# Reshaping a minibinder against a Pseudomonas DUF1652 protein

The target, a DUF1652 domain-containing protein from Pseudomonas: MFLSALELRNIIESSFLPKRCQCSLTPDLLMSVKVFADGQTDQVDLLATGIDAKSLTSSREINNLIAGLRTDMQQRAEMQPLHPDRQAL

The starting minibinder, 89 residues long: SEELRTLLIILFLLFQAAARGDRDGFDEQLERLRSLAKSSEGDLRPEAEYMLKVAERYAEAWKRSGEPPEEAYNELGDEFDRFLEENFS

Co-folded model of the target and the binder:
């Protein structure tokens, strides 16, 4: 299976809609995925770098990557509440 | 083609929804697939119609078992990998 960089980017970015997502690839096929918070903001819900896109040779590998990214994003959101409880000292 | 790229994205999103047990997301993509199969022309139409039947078989297996059955999921993945090999290799 030989998806183009454009096709792979489109799949990754579509997978996080309605959240805005930027997927980039280097010439060496190292992939970065940035998923932004809801709304009109540059706040980031997920940043994953150093993903080896050369290893993404089947639909299952691509979908496993996306499932892992979704899980990581959800876990980060659950650990970073909008209103931190820490008291100012 | 544009329609082939759209079919590719629908199938990835459908497979992702199946993998995470998201029936509402799966049904949304299934409806997009139905619409695409109806509107497609030429050589793409038989492929879209075939993949629609594959996805509908999976949807029925899910309904019967109350959760995504592993064997039906693997069959969906095998058919999607065949689709990729025939259309993008």
């Amino acid at each position: 299976m030989f998806l183009s960089a454009l096709e792979l980017r489109n799949i990754i970015e579509s997978s996080f809609l309605p959240k805005r997502c930027q997927c980039s690839l280097t010439p060496d096929l190292l992939m970065s995925v940035k998923v932004f918070a809801d709304g009109q903001t540059d706040q980031v819900d997920l940043l994953a770098t150093g993903i080896d896109a050369k290893s993404l040779t089947s639909s299952r590998e691509i979908n496993n990557l996306i499932a892992g990214l979704r899980t990581d994003m959800q876990q980060r959101a659950e650990m970073q509440p909008l209103h931190p409880d820490r008291q100012a000292l | 083609s544009e329609e082939l790229r759209t079919l590719l994205i629908i199938l990835f999103l459908l497979f992702q929804a199946a993998a995470r047990g998201d029936r509402d997301g799966f049904d949304e993509q299934l409806e997009r697939l139905r619409s695409l199969a109806k509107s497609s022309e030429g050589d793409l139409r038989p492929e879209a119609e075939y993949m629609l039947k594959v996805a509908e078989r999976y949807a029925e297996a899910w309904k019967r078992s109350g959760e995504p059955p592993e064997e039906a999921y693997n069959e969906l993945g095998d058919e999607f990998d065949r689709f990729l090999e025939e259309n993008f290799s």

The site spans the target's Phe2 to Ser15 and Ser58 to Arg70, both largely helical. The binder meets it with helices 1 and 4. Every structure and binding effect described here is predicted by computation, not measured.

Each mutant is built on and compared with the reference, the best design so far. Residues belong to the binder unless marked as the target's.

## The faces of helices 1 and 4

The first mutant combines Leu8Trp, Leu13Ser and Ser89Leu. On helix 1, Leu8 rests against target Glu7 and Ile11, and Leu13 against target Ser15, while the terminal Ser89 grazes target Phe2. Computed binding goes down sharply. No reliable bound arrangement emerges, so crowding by tryptophan is only one possible cause.

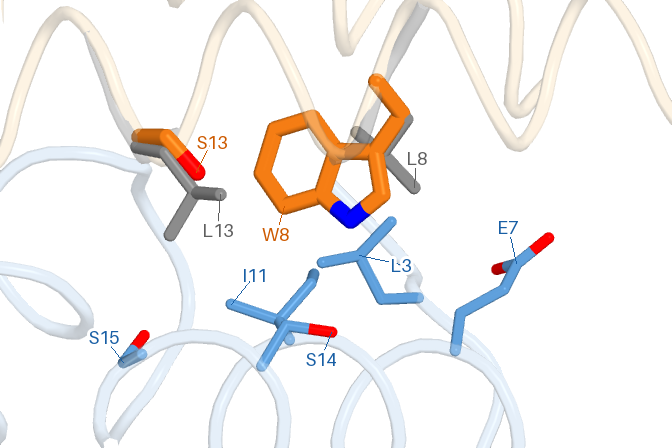
Leu8Trp and Leu13Ser, overlaid on the reference pose, with old side chains gray, new ones orange, and target Leu3, Glu7, Ile11, Ser14 and Ser15 blue. Throughout, dashed lines are the polar contacts of just the one model drawn; a bond that most other predictions lack is treated as absent in the text.

Gly77Lys adds a side chain where helix 4 skims target Ser59 and Arg60. The predicted effect is strongly negative. Again the binder cannot be placed with confidence; a long, positive lysine probably fits poorly beside an arginine.

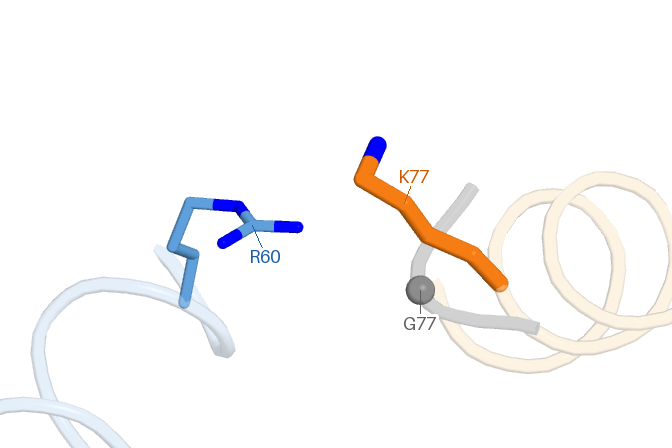
Gly77Lys beside target Arg60.

Arg5Tyr and Leu13Ala replace a helix 1 arginine with no lasting target contact and the leucine on target Ser15. The pair is predicted to impair binding. Tyr5 reaches target Asn10, but Ala13 makes no steady contact and Phe12 loses target Leu3. These losses may outweigh the gain.

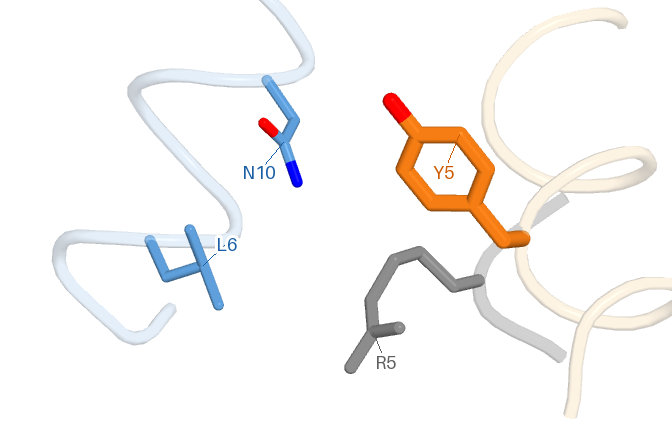
Arg5Tyr with target Leu6 and Asn10.

The next mutant carries Ile9Val, Phe15Leu and Gly77Ala. Ile9 brushes target Asn10 and Ser14, Phe15 lies against target Ser59, Arg60 and Asn63, and Gly77 skims target Ser59 and Arg60. Computed binding goes up, and this becomes the reference. All three new side chains touch only lightly, but Gln16 gains a hydrogen bond to target Asn63. Less bulk at position 15 may allow that bond, though no swap can be credited alone.

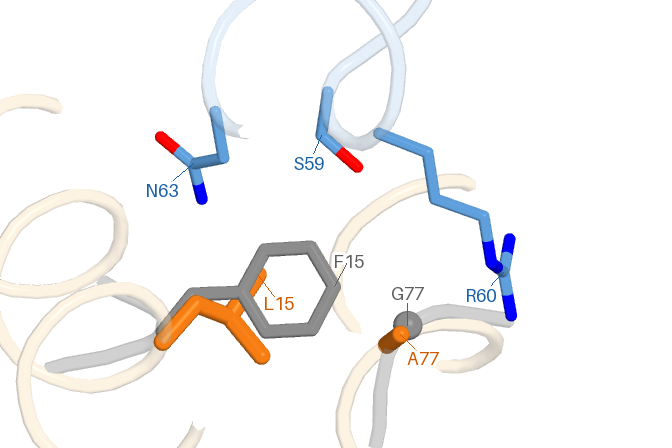
Phe15Leu and Gly77Ala with target Ser59, Arg60 and Asn63.

## The central patch and its polar neighbors

Val9Leu comes with Phe12His. Val9 grazes target Asn10, Ile11 and Ser14, while Phe12 nestles among target Leu3, Ile11, Ser59, Ile62 and Asn63. The mutant is predicted to impair binding severely. Leu9 meets target Ser14, but His12 keeps only the target's two isoleucines, and Gln16 loses its bond to target Asn63. A smaller, polar ring probably suits this largely hydrophobic patch poorly.

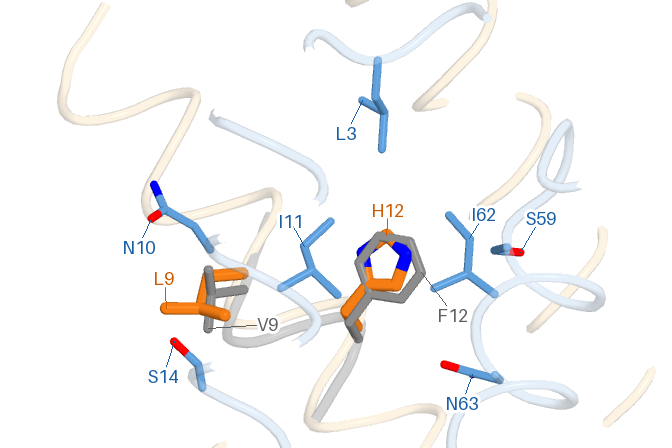
Phe12His and Val9Leu with target Leu3, Ile11, Ser14 and Ile62.

Arg5Glu, Leu13His and Gln16Met all fall on helix 1. In the reference, Arg5 brushes target Leu6 and Glu7, Leu13 covers target Ser14 and Ser15, and Gln16 hydrogen-bonds to target Ser15 and Asn63 while leaning on target Ile66. Computed binding drops steeply. His13 forms a hydrogen bond to target Ser14, but Met16 makes neither of the glutamine's bonds, and Glu5 sits against target Glu7. Lost bonds and charge repulsion are both plausible causes.

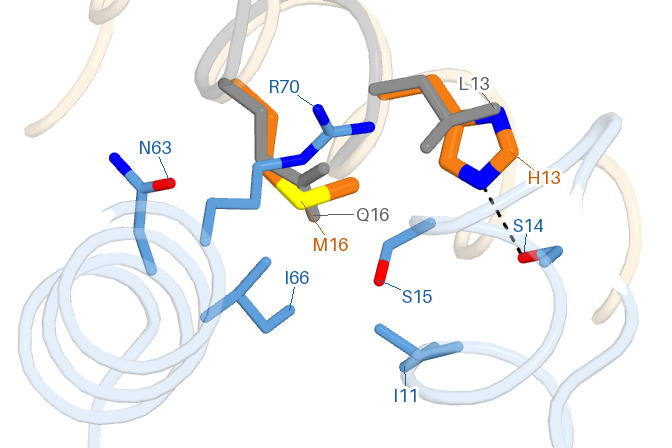
Gln16Met and Leu13His with target Ser14, Ser15, Asn63 and Ile66.

Another mutant joins Gln16Asp, Pro69Val and Leu84Ile. Gln16 bridges target Ser15 and Asn63, the loop residue Pro69 has no steady partner, and Leu84 on helix 4 touches target Met1 and Ser59. The predicted effect is negative. Asp16 forms a salt bridge with target Arg70, Ile84 shifts to target Phe2 and Leu3, and Val69 stays out of contact. The salt bridge may not repay the loss of glutamine's hydrogen bonds.

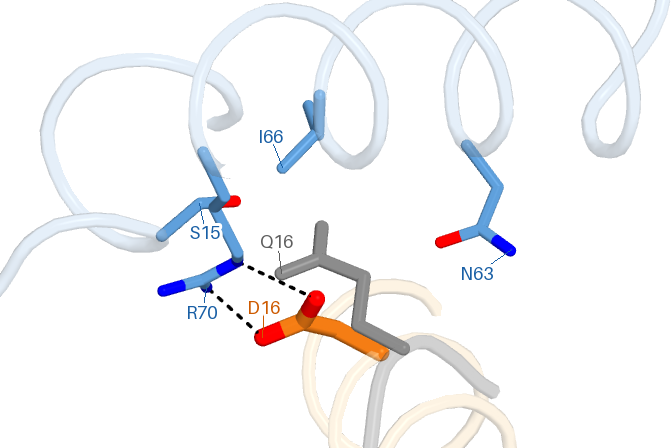
Gln16Asp with target Ser15, Asn63, Ile66 and Arg70.

## From the target's N terminus across to its Arg70

Phe88Lys replaces the ring at the end of helix 4, which rests on target Leu3 and Glu7. Computed binding goes down. Lys88 only grazes target Met1 and Phe2 and forms no salt bridge with target Glu7, suggesting that packing matters more here than opposite charge.

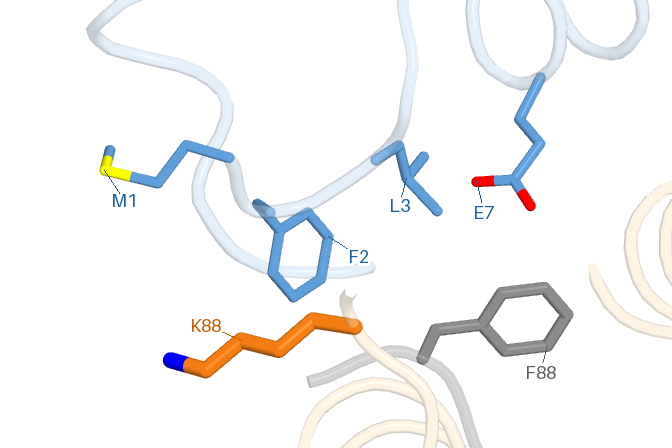
Phe88Lys with target Met1, Phe2, Leu3 and Glu7.

Leu8Ile and Phe12Met change the leucine on target Glu7 and Ile11 and the ring in the central patch. Together they have a large negative predicted effect. Ile8 keeps only target Ile11, and Met12 loses target Leu3 and Asn63. Both remain hydrophobic, so shape appears to count too.

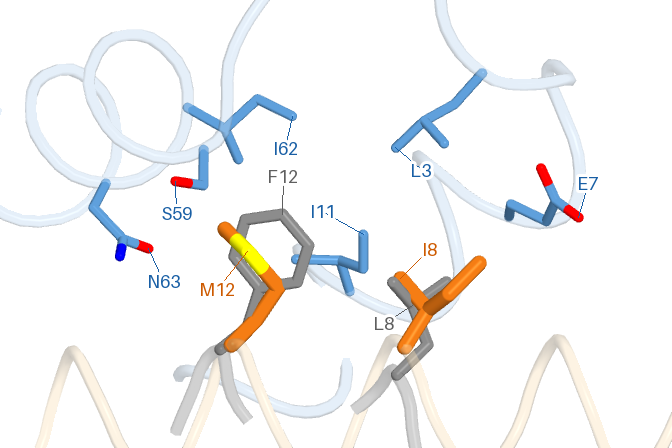
Phe12Met and Leu8Ile with target Leu3, Glu7, Ile11, Ser59, Ile62 and Asn63.

Arg20Tyr removes a positive charge on helix 1 that lies close to target Arg70. The swap is predicted to impair binding greatly. Tyr20 just reaches target Ala67, and Ala77 settles against target Arg60. Relieving a repulsion would normally help, and the contacts do not explain this result.

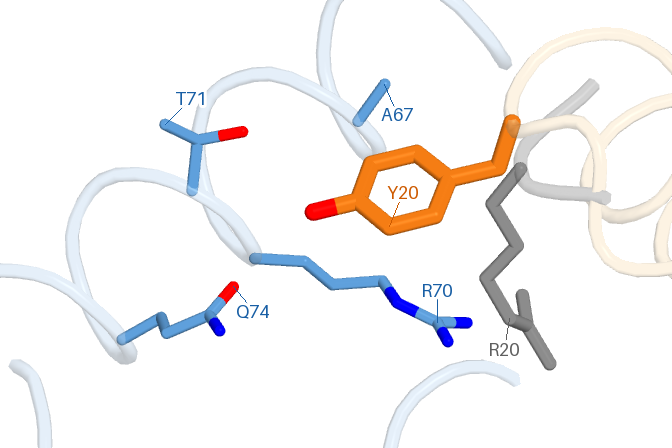
Arg20Tyr with target Ala67, Arg70, Thr71 and Gln74.

On helix 4, Glu85Asp accompanies Phe88Gln. Glu85 brushes target Met1, and Phe88 covers target Leu3 and Glu7. Computed binding falls. Asp85 has no steady contact, Gln88 moves to target Phe2, Leu8 loses target Ile11, and Leu84 loses target Ser59. As with lysine, the missing ring is a likely cause.

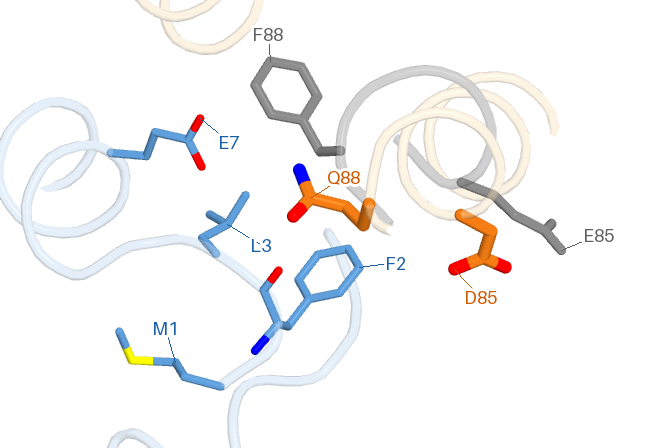
Phe88Gln and Glu85Asp with target Met1, Phe2, Leu3 and Glu7.

Arg5Leu changes a residue in light contact with target Leu6 and Glu7. It is predicted to improve binding and joins the reference. Leu5 lies against target Glu7 and Asn10, and Val9 also closes on that asparagine. A compact, helix-friendly leucine probably settles here more readily than a flexible arginine. The earlier tyrosine and glutamate came with other swaps, so their own effects are unknown.

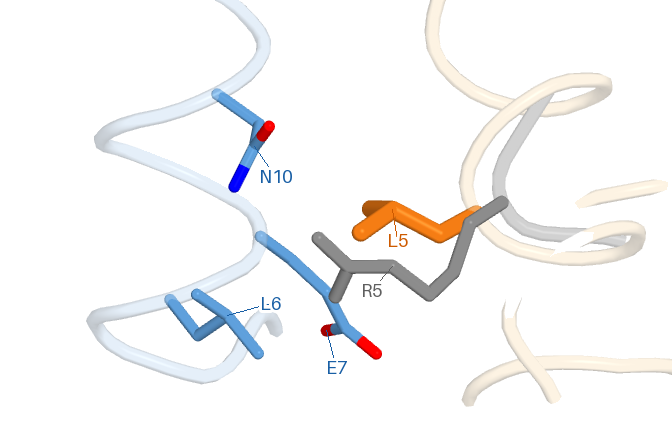
Arg5Leu with target Leu6, Glu7 and Asn10.

## Around target Ser59 and the edges of the interface

Leu8Met and Phe80Tyr alter the leucine on target Glu7 and Ile11 and a helix 4 ring on target Ser59. Computed binding is essentially unchanged, so the reference stays. Both new side chains keep those partners. Elsewhere, gains such as a Gln16 hydrogen bond to target Arg70 may offset Phe12's loss of target Leu3 and Ser59.

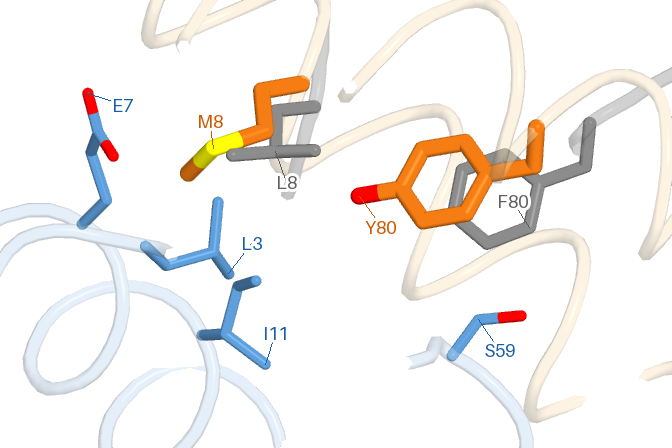
Leu8Met and Phe80Tyr with target Leu3, Glu7, Ile11 and Ser59.

Arg20His and Phe88Leu replace the arginine near target Arg70 and the ring on target Leu3 and Glu7. The predicted effect is heavily negative. His20 merely brushes target Arg70, Leu88 only skims target Phe2, Leu3 and Glu7, and Leu8 loses target Ile11. Given the earlier single swaps at these positions, either change could contribute.

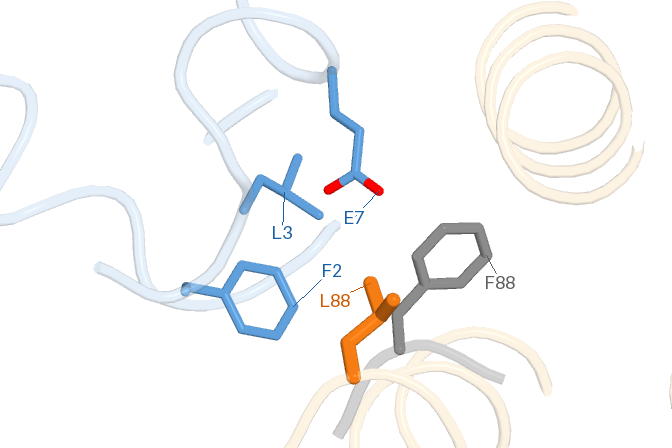
Phe88Leu with target Phe2, Leu3 and Glu7.

Phe80Leu and Leu84Ile sit one turn apart on helix 4. In the current reference, Phe80 touches target Ser59 and Leu84 touches target Phe2. Computed binding rises, and both swaps are carried forward. Leu80 keeps its partner, while Ile84 adds target Leu3. Ala77 now rests on target Arg60, Asp78 regains a salt bridge to it, and Asp81 regains a hydrogen bond to the backbone of target Ser59, both bonds present in the starting design. The pair may seat helix 4 more snugly.

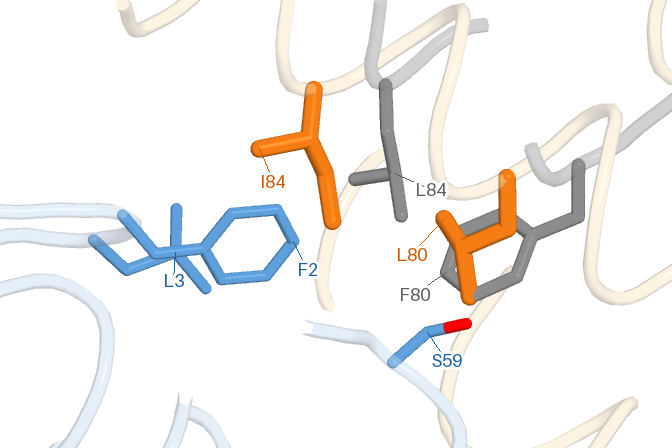
Leu84Ile and Phe80Leu with target Phe2, Leu3 and Ser59.

Ser40Val, in a loop, comes with Tyr58Asn and Arg64Ala on helix 3. None of the old residues has a lasting target contact. The predicted effect is about neutral, and the reference is retained. The new residues also stay clear of the target, which probably explains this, although Leu15 gains contact with target Ser59 and Gln16 loses its bond to target Asn63.

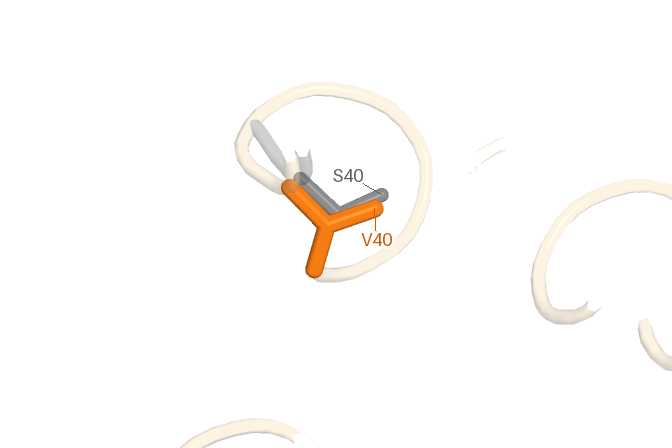
Ser40Val, with no target residue near enough to draw.

## The whole interface

The best design carries Arg5Leu, Ile9Val, Phe15Leu, Gly77Ala, Phe80Leu and Leu84Ile. Its computed binding is far above that of the start, and its interface is modelled with confidence.

Its sequence: SEELLTLLVILFLLLQAAARGDRDGFDEQLERLRSLAKSSEGDLRPEAEYMLKVAERYAEAWKRSGEPPEEAYNELADELDRFIEENFS

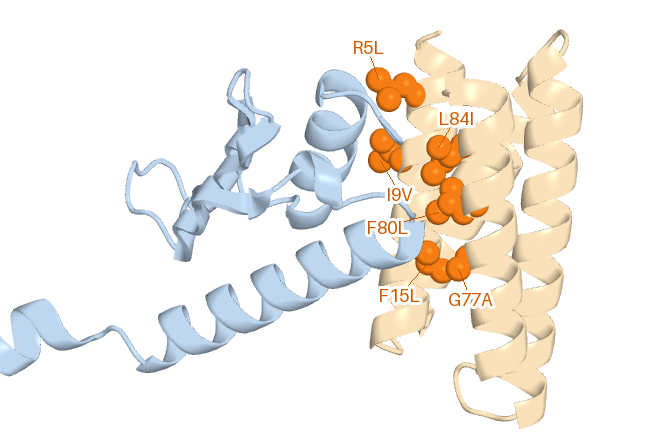
The final complex, with the target pale blue, the binder pale orange, and side chains that differ from the start as orange spheres.

On helix 1, the predictions favor phenylalanine at position 12, amid target Leu3, Ile11 and Ile62. Leu5, Leu8, Val9 and Leu13 extend the nonpolar face along the target's first helix, with methionine apparently tolerated at 8. Position 16 suits a glutamine that bonds to both target Ser15 and Asn63. Arginine is preferred at 20, for reasons the contacts leave open.

On helix 4, they favor a small residue at 77, aliphatic side chains at 80 and 84, and phenylalanine at 88 against target Leu3 and Glu7. Asn74, Asp78 and Asp81 supply polar bonds to target Ser59 and Arg60, though no mutant tests them. The predictions argue against lysine at 77 and against replacing Arg20 or Phe88. Less directly, the combined swaps warn against giving up Phe12, Leu13 or Gln16, or placing an acid at 5 beside target Glu7.